What Small Ribosomal Subunit Protein uS7c Asks of a Small Binder

The target is the small ribosomal subunit protein uS7c, met here by a 74-residue minibinder.

Target sequence: MSRRGTAEEKTAKSDPIYRNRLVNMLVNRILKHGKKSLAYQIIYRAVKKIQQKTETNPLSVLRQAIRGVTPDIAVKARRVGGSTHQVPIEIGSTQGKALAIRWLLGASRKRPGRNMAFQLSSELVDAAKGSGDAIRKKEETHRMAEANRAFAHFR
Starting binder sequence: DEDEAYMELFDILEEAVKKVEKSKPEDFEKIFDETNEGMMKIVEENPDNEDLRIFMAFLMFLLIQHMMQQIEDQ

A model of the two together, with the target as the first chain:
Amino acid sequence: MSRRGTAEEKTAKSDPIYRNRLVNMLVNRILKHGKKSLAYQIIYRAVKKIQQKTETNPLSVLRQAIRGVTPDIAVKARRVGGSTHQVPIEIGSTQGKALAIRWLLGASRKRPGRNMAFQLSSELVDAAKGSGDAIRKKEETHRMAEANRAFAHFR
Amino acid sequence: DEDEAYMELFDILEEAVKKVEKSKPEDFEKIFDETNEGMMKIVEENPDNEDLRIFMAFLMFLLIQHMMQQIEDQ
Repeated sequence: MSRRGTAEEKTAKSDPIYRNRLVNMLVNRILKHGKKSLAYQIIYRAVKKIQQKTETNPLSVLRQAIRGVTPDIAVKARRVGGSTHQVPIEIGSTQGKALAIRWLLGASRKRPGRNMAFQLSSELVDAAKGSGDAIRKKEETHRMAEANRAFAHFR
Repeated sequence: DEDEAYMELFDILEEAVKKVEKSKPEDFEKIFDETNEGMMKIVEENPDNEDLRIFMAFLMFLLIQHMMQQIEDQ
């Protein structure tokens, strides 16, 4: 039901020549580099597929996915009294986003398929909805931090 | 190091998005070129990291989509 087709079609008719020229110019600058141009064309299609699947701006989908996967706390291996323990560490906003991006890319690589760009698109769509392997990684990390807090703080 | 590179690419994208929102379409090519140059510098410092190149390309196409939306909103 939520289709931008009618409104988008009116806007496209208003500015079709300028819009197409700008897009082609920018895409061609990205895609100028030899045999890698086919890989970049595949990435472009993967980004468009996010919009088609969600009917939402792909940039917004990326932001939602990162926000959802960003941890507040993680664990770090530390030597305490000669033993290695998983110690809960509170994570700042910048470090949390870096972890979220790493987990999203890692989860994408594990998806079925041979095209990393489409795998990334699928993971981003799922993560923005609160599902997918990156979300599970964040949730596991939070559970591990909680488990080690309770264990480490008792006598 | 690698986590820092991914975060730097994302930060460069967010700054470019802010510039686009405050600019006229005639300036979009300059913003795109400056953004592409800034991101490519980071990617070239990590030449063996193919995921970083894929992420950069993904972000640059998101910037194009944002520019198109800004044109439609005028």

Everything said here about binding is a prediction, made by scoring interfaces that a model generated; neither the structures nor the outcomes have been measured.

Does a candidate carrying E14N, F32Y and H66Y leave the binding affinity of the parent, here the starting design, intact? No, predicted affinity drops. On helix 1, E14 forms a salt bridge with the target's R63, and N14 keeps only a hydrogen bond. On helix 2, F32 rests against the target's L26 and I30, while Y32 leans on R29 instead. On helix 3, residue 66 stays against L59 either way. A likely reason is that a charge pair and some greasy contact are both given up, though the three mutations can't be separated. The parent stays.

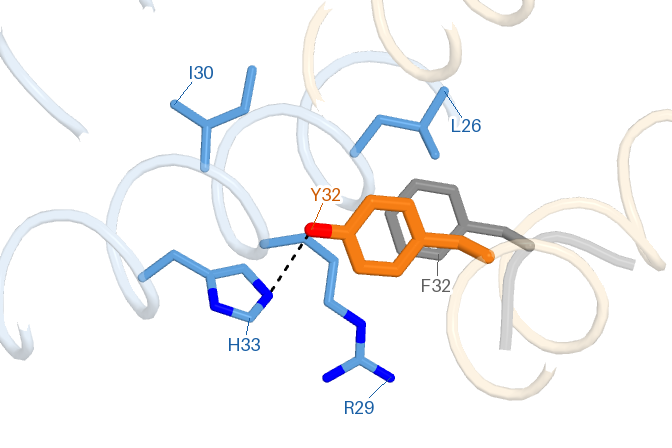
F32Y on the binder, with the old side chain in gray, the new one in orange and the target's L26, R29, I30 and H33 in blue. Dashes in these pictures mark polar contacts in a single prediction; the text goes by what most predictions agree on, which may be fewer bonds.

How is binding affected by D3P together with D51L? Negatively, by the prediction. Both aspartates sit opposite arginines: D3 on helix 1 pairs with the target's R102, and D51 on helix 3 pairs with R109. P3 still touches R102, and L51 even spreads over L105, R109 and M116, so contact isn't what is missing. What goes is the negative charge, at two places where the target is positive, and that may be the cost. The parent is unchanged.

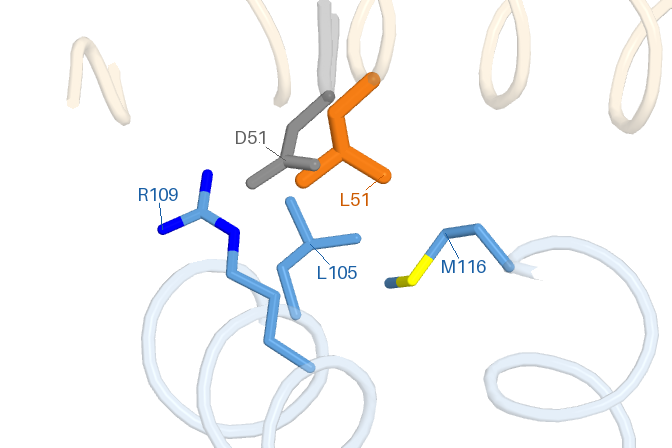
D51L on the binder, beside the target's L105, R109 and M116.

Hypothetically, would M60Y and I64V, both on helix 3, make this binder worse at binding the target or better? Worse, according to the model. Residue 60 only grazes the target's I30, as methionine or as tyrosine. Residue 64 does more: I64 nestles against L26 and V27, and the shorter V64 keeps L26 alone. A little lost greasy contact may explain the result, but the contact changes are small and the two mutations arrive together. Neither is kept.

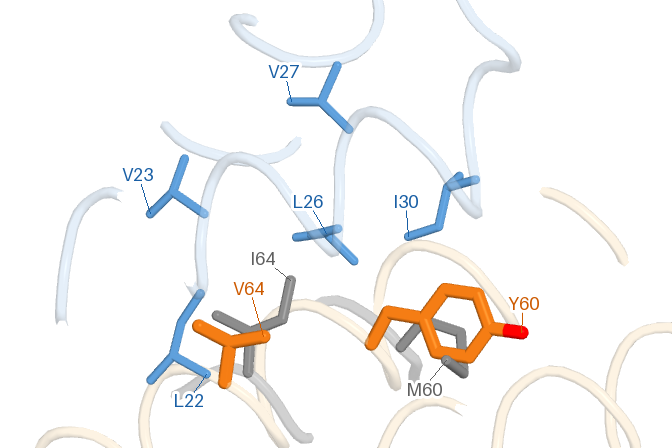
I64V and M60Y on the binder, near the target's L22, V23, L26, V27 and I30.

Does a candidate with V17L, F58M and L62R leave the binding affinity intact? No, the predicted affinity drops. In the parent, V17 on helix 1 touches the target's L59, while F58 and L62 on helix 3 cover a greasy patch that includes V47, L59, L62 and L124. Here the whole binder shifts. L17 loses steady contact, M58 meets I43, I101 and L105, and R62 ends up near K97, positive beside positive. Putting a charge where leucine sat in an oily patch is a plausible cause, but with the binder displaced, no single mutation can be blamed. The parent stands.

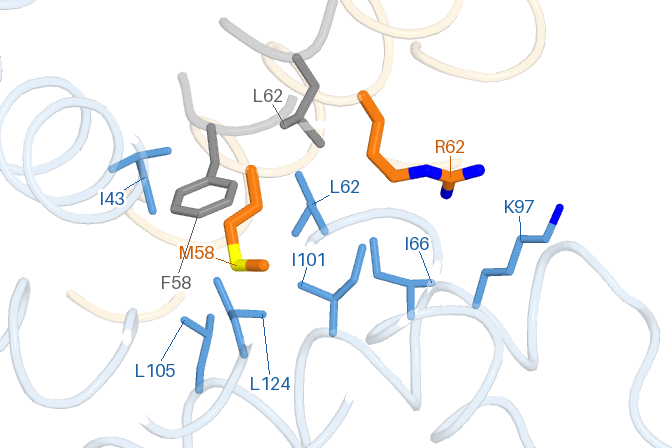
F58M and L62R on the binder, with the target's I43, L62, I66, K97, I101, L105 and L124.

How is binding affected by E26D and I54K? Very negatively, in the prediction. E26 on helix 2 only brushes the target's Y18, and the shorter D26 doesn't reach it steadily. I54 on helix 3 sits against M116, and K54 still touches that residue. The contact lists therefore look almost alike, while the predicted loss is large. One inference is that a charged lysine is a poor partner for greasy M116, even when it touches it. Both mutations are dropped.

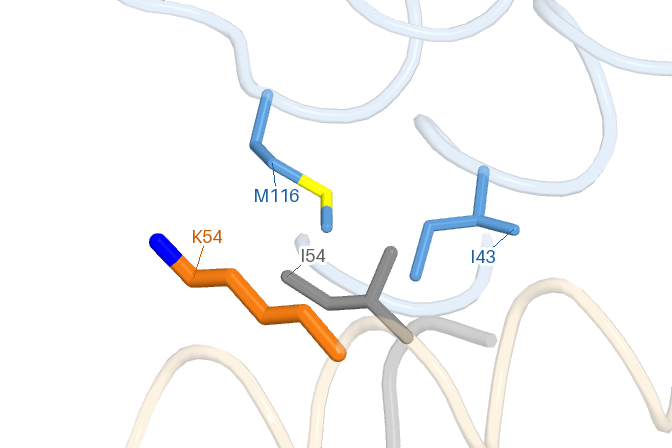
I54K on the binder, near the target's I43 and M116.

Hypothetically, would D3L and F61I make this binder worse or better? Far worse, as predicted. In the parent, D3 pairs with the target's R102, and F61 on helix 3 fills a greasy pocket lined by I30, Y40, I43, Y44 and V47. For this candidate the model can't settle on how the binder sits, so there are no new contacts to trust. The loss of a charge and of an aromatic ring may both matter, but nothing here tells them apart. The parent goes on unaltered.

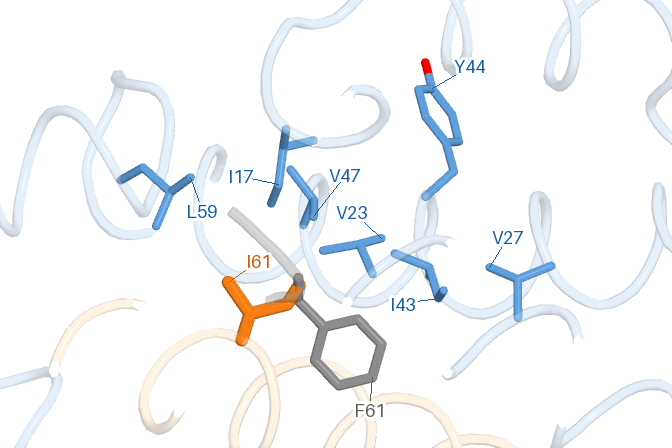
F61I on the binder, with the target's I17, V23, V27, I43, Y44, V47 and L59.

Does a candidate with Y6L, V17A and N36R leave the binding affinity intact? No, predicted affinity actually increases. On helix 1, L6 meets the same target residues as Y6 did, I101 and L105. A17 pulls back to a light touch on L59 and R63, while its neighbors do more: L13 now rests on L59, and E21 forms a salt bridge with R63. On helix 2, R36 touches H33, where N36 had no steady contact. Perhaps the smaller side chain at 17 makes room for those neighbors, but the gain belongs to the three mutations jointly. All three are carried forward into a new parent.

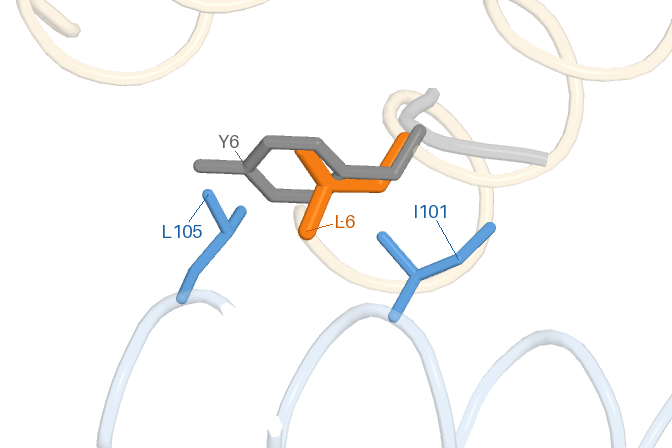
Y6L on the binder, against the target's I101 and L105.

How is binding affected by F28L and I64E, tried on this new parent? Very negatively, the model predicts. F28 on helix 2 only skims the target's L22, and L28 loses even that. On helix 3, I64 fits against L26 and V27, two greasy residues, whereas E64 is left touching I30. A negative charge among such residues has no partner to pay for it, which is the likelier reason for so large a fall. The parent is kept.

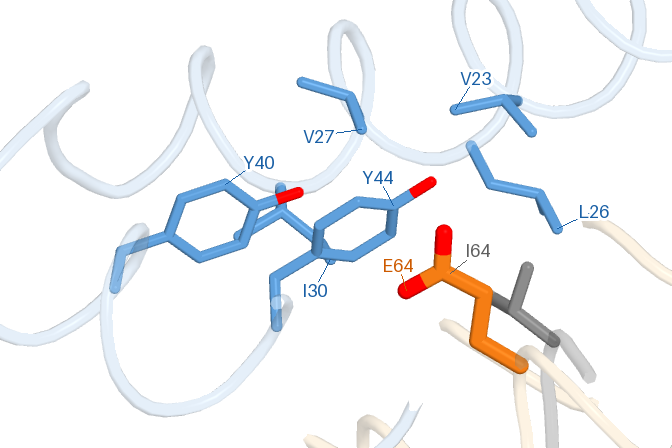
I64E on the binder, with the target's V23, L26, V27, I30, Y40 and Y44.

Hypothetically, would E2W, D51Y and L59V make this binder worse or better? Worse, by prediction. W2, on helix 1, gains contact with the target's R102, where E2 barely met R109. On helix 3, Y51 replaces the salt bridge to R109 with a hydrogen bond and adds contact with M116, while V59 loses a faint touch on L62. More surface is covered at 51, yet the candidate falls back, as it does with leucine there. That again fits a need for negative charge facing R109, though the other two mutations cloud the view. None is adopted.

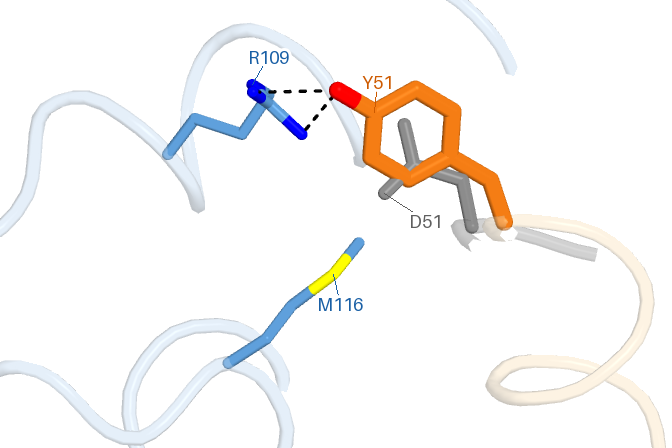
D51Y on the binder, beside the target's R109 and M116.

Does a candidate with F61M and Q65F, both on helix 3, leave the binding affinity intact? No, the predicted affinity rises. M61 covers less than F61 did, keeping the target's I43, Y44 and V47 but giving up V27, I30 and Y40. F65 does the opposite: Q65 touches only P58, while the phenylalanine spreads over Y44, V47, K48, Q51 and P58. The broad, greasy ring at 65 is the natural suspect for the gain, but the two mutations come as a pair and share the credit. Both are carried forward, and the parent now has M61 and F65.

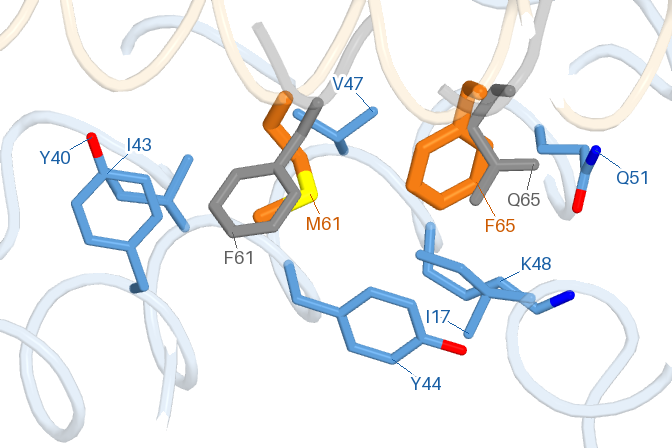
F61M and Q65F on the binder, with the target's I17, Y40, I43, Y44, V47, K48 and Q51.

How is binding affected by E14G and E21D on helix 1? Negatively, in the model's estimate. E14 holds a salt bridge with the target's R63. Glycine has no side chain to offer, so that contact disappears. E21 merely grazes the same arginine, and the shorter D21 no longer reaches it steadily. Both changes weaken the negative charge around R63, which is probably what costs the candidate, with the larger contact lost at 14. The parent remains.

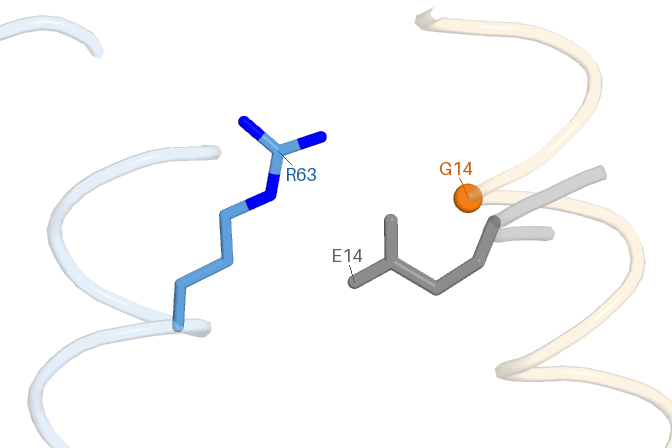
E14G on the binder, near the target's R63.

Hypothetically, would M40E and L62I make this binder worse or better? Neither, the prediction says. Residue 40 on helix 2 has no steady contact with the target as methionine or as glutamate. On helix 3, I62 touches exactly what L62 touches: V47, P58, L59 and L62. Leucine and isoleucine are equally greasy and equal in size, so it makes sense that the swap passes almost unnoticed. With no gain to show, the parent keeps its own residues.

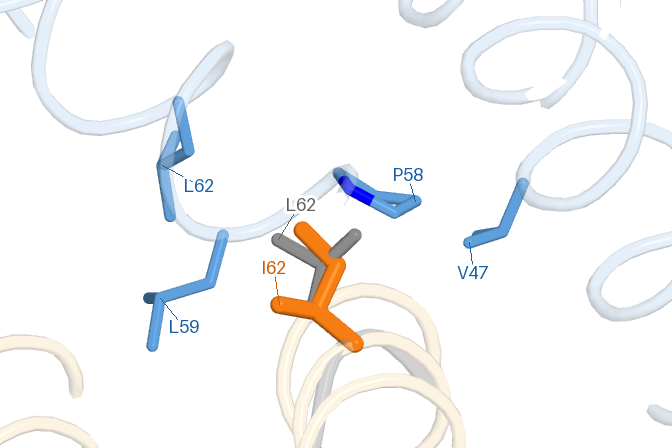
L62I on the binder, against the target's V47, P58, L59 and L62.

Does a candidate with E29L, F58I and M61W leave the binding affinity intact? No, predicted affinity drops. On helix 2, L29 swaps a salt bridge with the target's R29 for contact with L22, M25, L26 and R29. On helix 3, W61 touches far more than M61 and its side chain adds a hydrogen bond to the backbone of Y40. I58, however, loses V47, I50, S121 and L124, which F58 had covered. Losing the aromatic ring at 58 may outweigh the gains, but the contacts can't prove it. What they do show is that more contact need not mean better predicted binding. The parent holds.

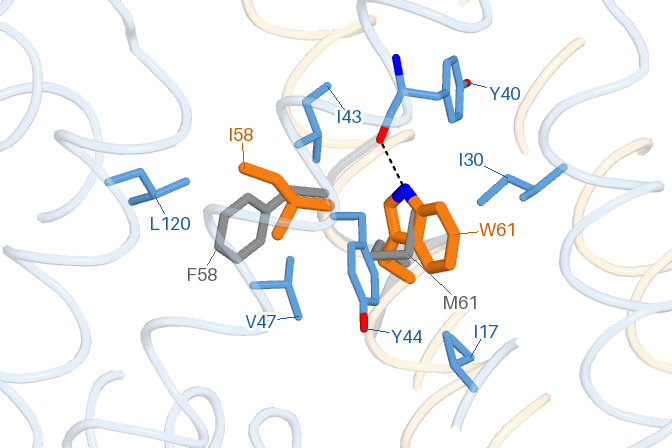
M61W and F58I on the binder, with the target's I17, I30, Y40, I43, Y44, V47 and L120.

How is binding affected by A17V, F65Q and H66F? Negatively, as predicted. Two of these restore earlier residues. V17 rests on the target's L59 again, and L13 loses its own hold there. Q65 only skims V47, K48, Q51 and P58, which F65 covers firmly. F66 meets L59 just as H66 does. The polar glutamine is a poorer match for this largely greasy patch, a reasonable though unproven explanation. The parent is unchanged.

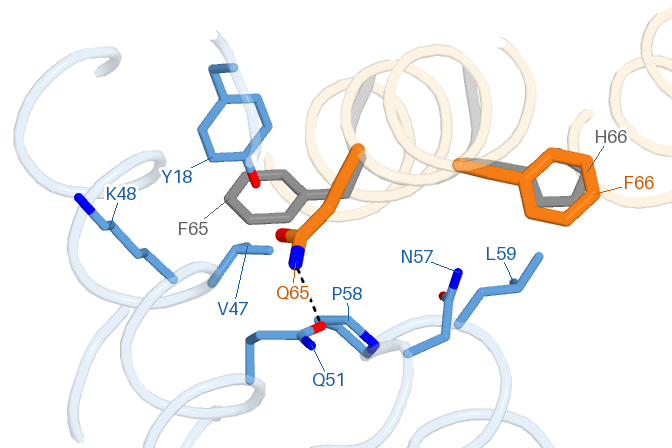
F65Q and H66F on the binder, near the target's Y18, V47, K48, Q51, N57, P58 and L59.

Hypothetically, would E14Q, D51E and F65M make this binder worse or better? Far worse, in the prediction. Q14 keeps a hydrogen bond to the target's R63 but not the salt bridge. E51 still pairs with R109 and also touches L105. M65 is greasy, yet it holds only P58 out of the five residues F65 covers. The lost charge at 14 and lost ring at 65 are both plausible causes, but the contacts don't account for the size of the fall. The parent stays.

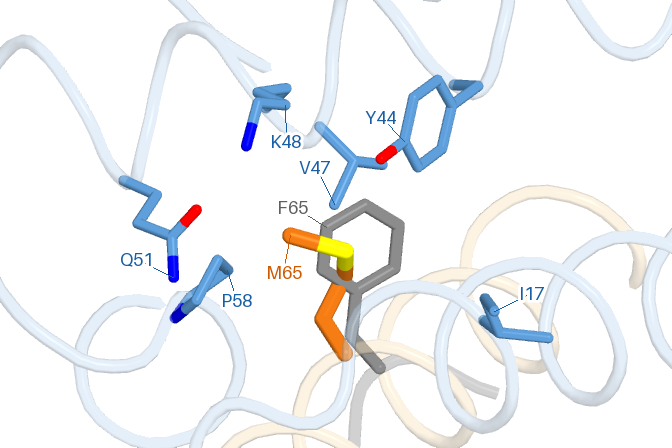
F65M on the binder, with the target's I17, Y44, V47, K48, Q51 and P58.

How is binding affected by L62F, F65V and E72P, all on helix 3? Negatively, the model suggests. F62 reaches further than L62, adding the target's I50 and L124, but F58 then loses those same two residues. V65 keeps most of F65's contacts and drops Q51. P72 grazes K13 and R19, where E72 has no steady contact. Perhaps the bulkier ring at 62 simply crowds its neighbor at 58, so that little is gained overall. All three are set aside.

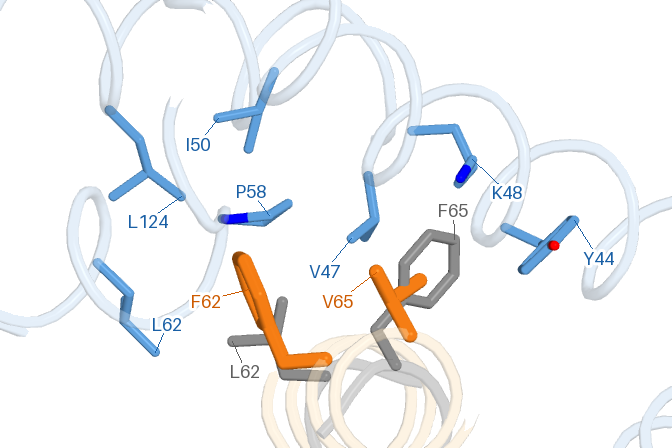
F65V and L62F on the binder, with the target's Y44, V47, K48, I50, P58, L62 and L124.

Hypothetically, would M7W and F10Y, both on helix 1, make this binder worse or better? Neither better nor worse, by the model's reckoning. W7 keeps the target's K97 and A98 and adds T94. Y10 touches the same L62, I66 and I101 as F10. The new side chains are still large and aromatic, which may be why this part of the surface accepts them. The parent remains as it is.

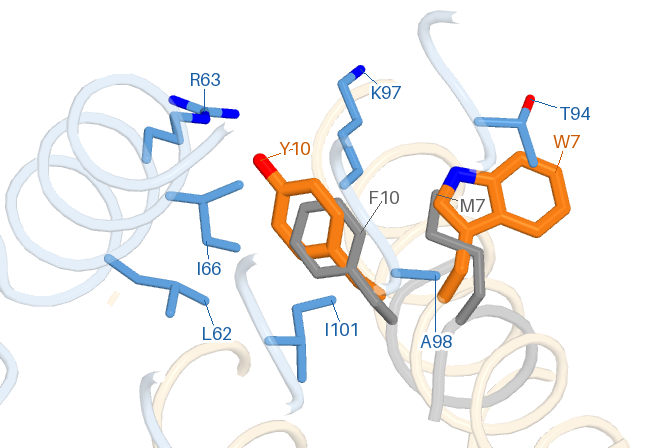
F10Y and M7W on the binder, with the target's L62, R63, I66, T94, K97, A98 and I101.

Does a candidate with D3N and E29P leave the binding affinity intact? Yes, predicted affinity is about the same. N3 trades the salt bridge with the target's R102 for a hydrogen bond and still rests on that arginine. P29 gives up the salt bridge with R29 and only brushes it. The parent's D33 also pairs with R29, so the target's charge there may still be answered. The parent is retained.

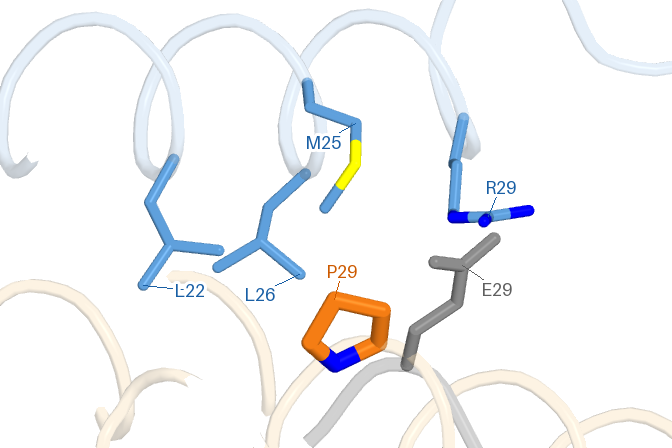
E29P on the binder, near the target's L22, M25, L26 and R29.

How is binding affected by E14S and F55V? Very negatively, in the prediction. S14 is too short to keep steady contact with the target's R63, and the salt bridge is gone. On helix 3, F55 rests on I101, which V55 fails to reach, and L6 loses its contact with I101 too. A charge pair and a greasy contact vanish together, which fits a large drop without dividing the blame. Neither mutation is taken up.

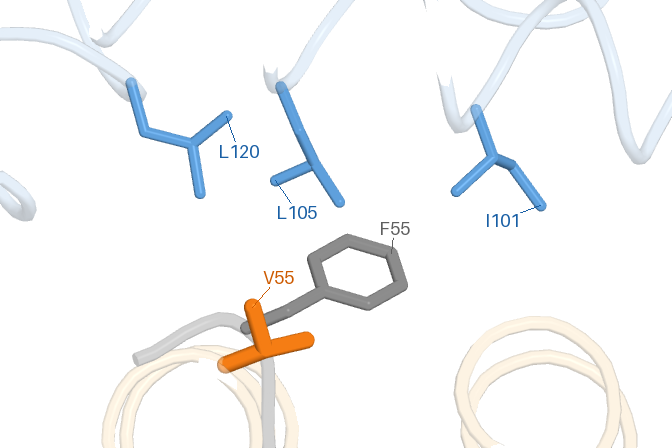
F55V on the binder, with the target's I101, L105 and L120.

The overall best is therefore the parent that has stood since F61M and Q65F joined Y6L, V17A and N36R. It is predicted to bind far better than the starting design.

Final binder sequence: DEDEALMELFDILEEAAKKVEKSKPEDFEKIFDETREGMMKIVEENPDNEDLRIFMAFLMMLLIFHMMQQIEDQ

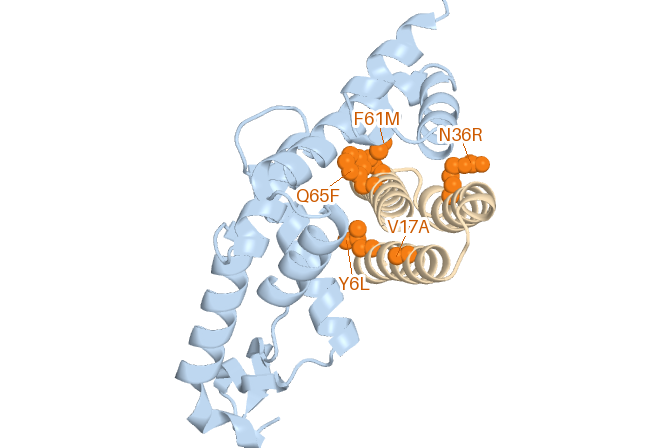
The whole final complex, target in pale blue and binder in pale orange, with the side chains that differ from the start as orange spheres.

So what does this target want from a binder? The predictions favor negative charge opposite its arginines, above all at 14, facing R63: asparagine, glycine, glutamine and serine there all belong to candidates that lose ground. Aspartate at 51, facing R109, is also favored, since leucine, tyrosine and even glutamate appear only in losing company. Positions 3 and 29 are more forgiving. Asparagine at 3 and proline at 29 cost nothing together, although proline or leucine at 3 comes with a loss.

Between the charges, the predictions favor greasy side chains of the right shape. Phenylalanine suits 65, where glutamine, methionine and valine all sit in weaker candidates. Phenylalanine is also the safer choice at 55 and 58. At 62, leucine or isoleucine serves equally well, while arginine and phenylalanine come with losses. Isoleucine looks best at 54 and 64, and charge there accompanies the steepest falls. Leucine works at 6, and large aromatic residues are tolerated at 7 and 10. Small alanine seems to suit 17, with valine and leucine both found in losing candidates.

Position 61 resists a simple rule: methionine is part of a gain, isoleucine and tryptophan of losses. Most of these lessons come from mutations made together, so they are leanings, not proofs. What to avoid is clearer: charge buried among greasy residues, acids removed from in front of arginines, and the belief that more contact always means tighter predicted binding.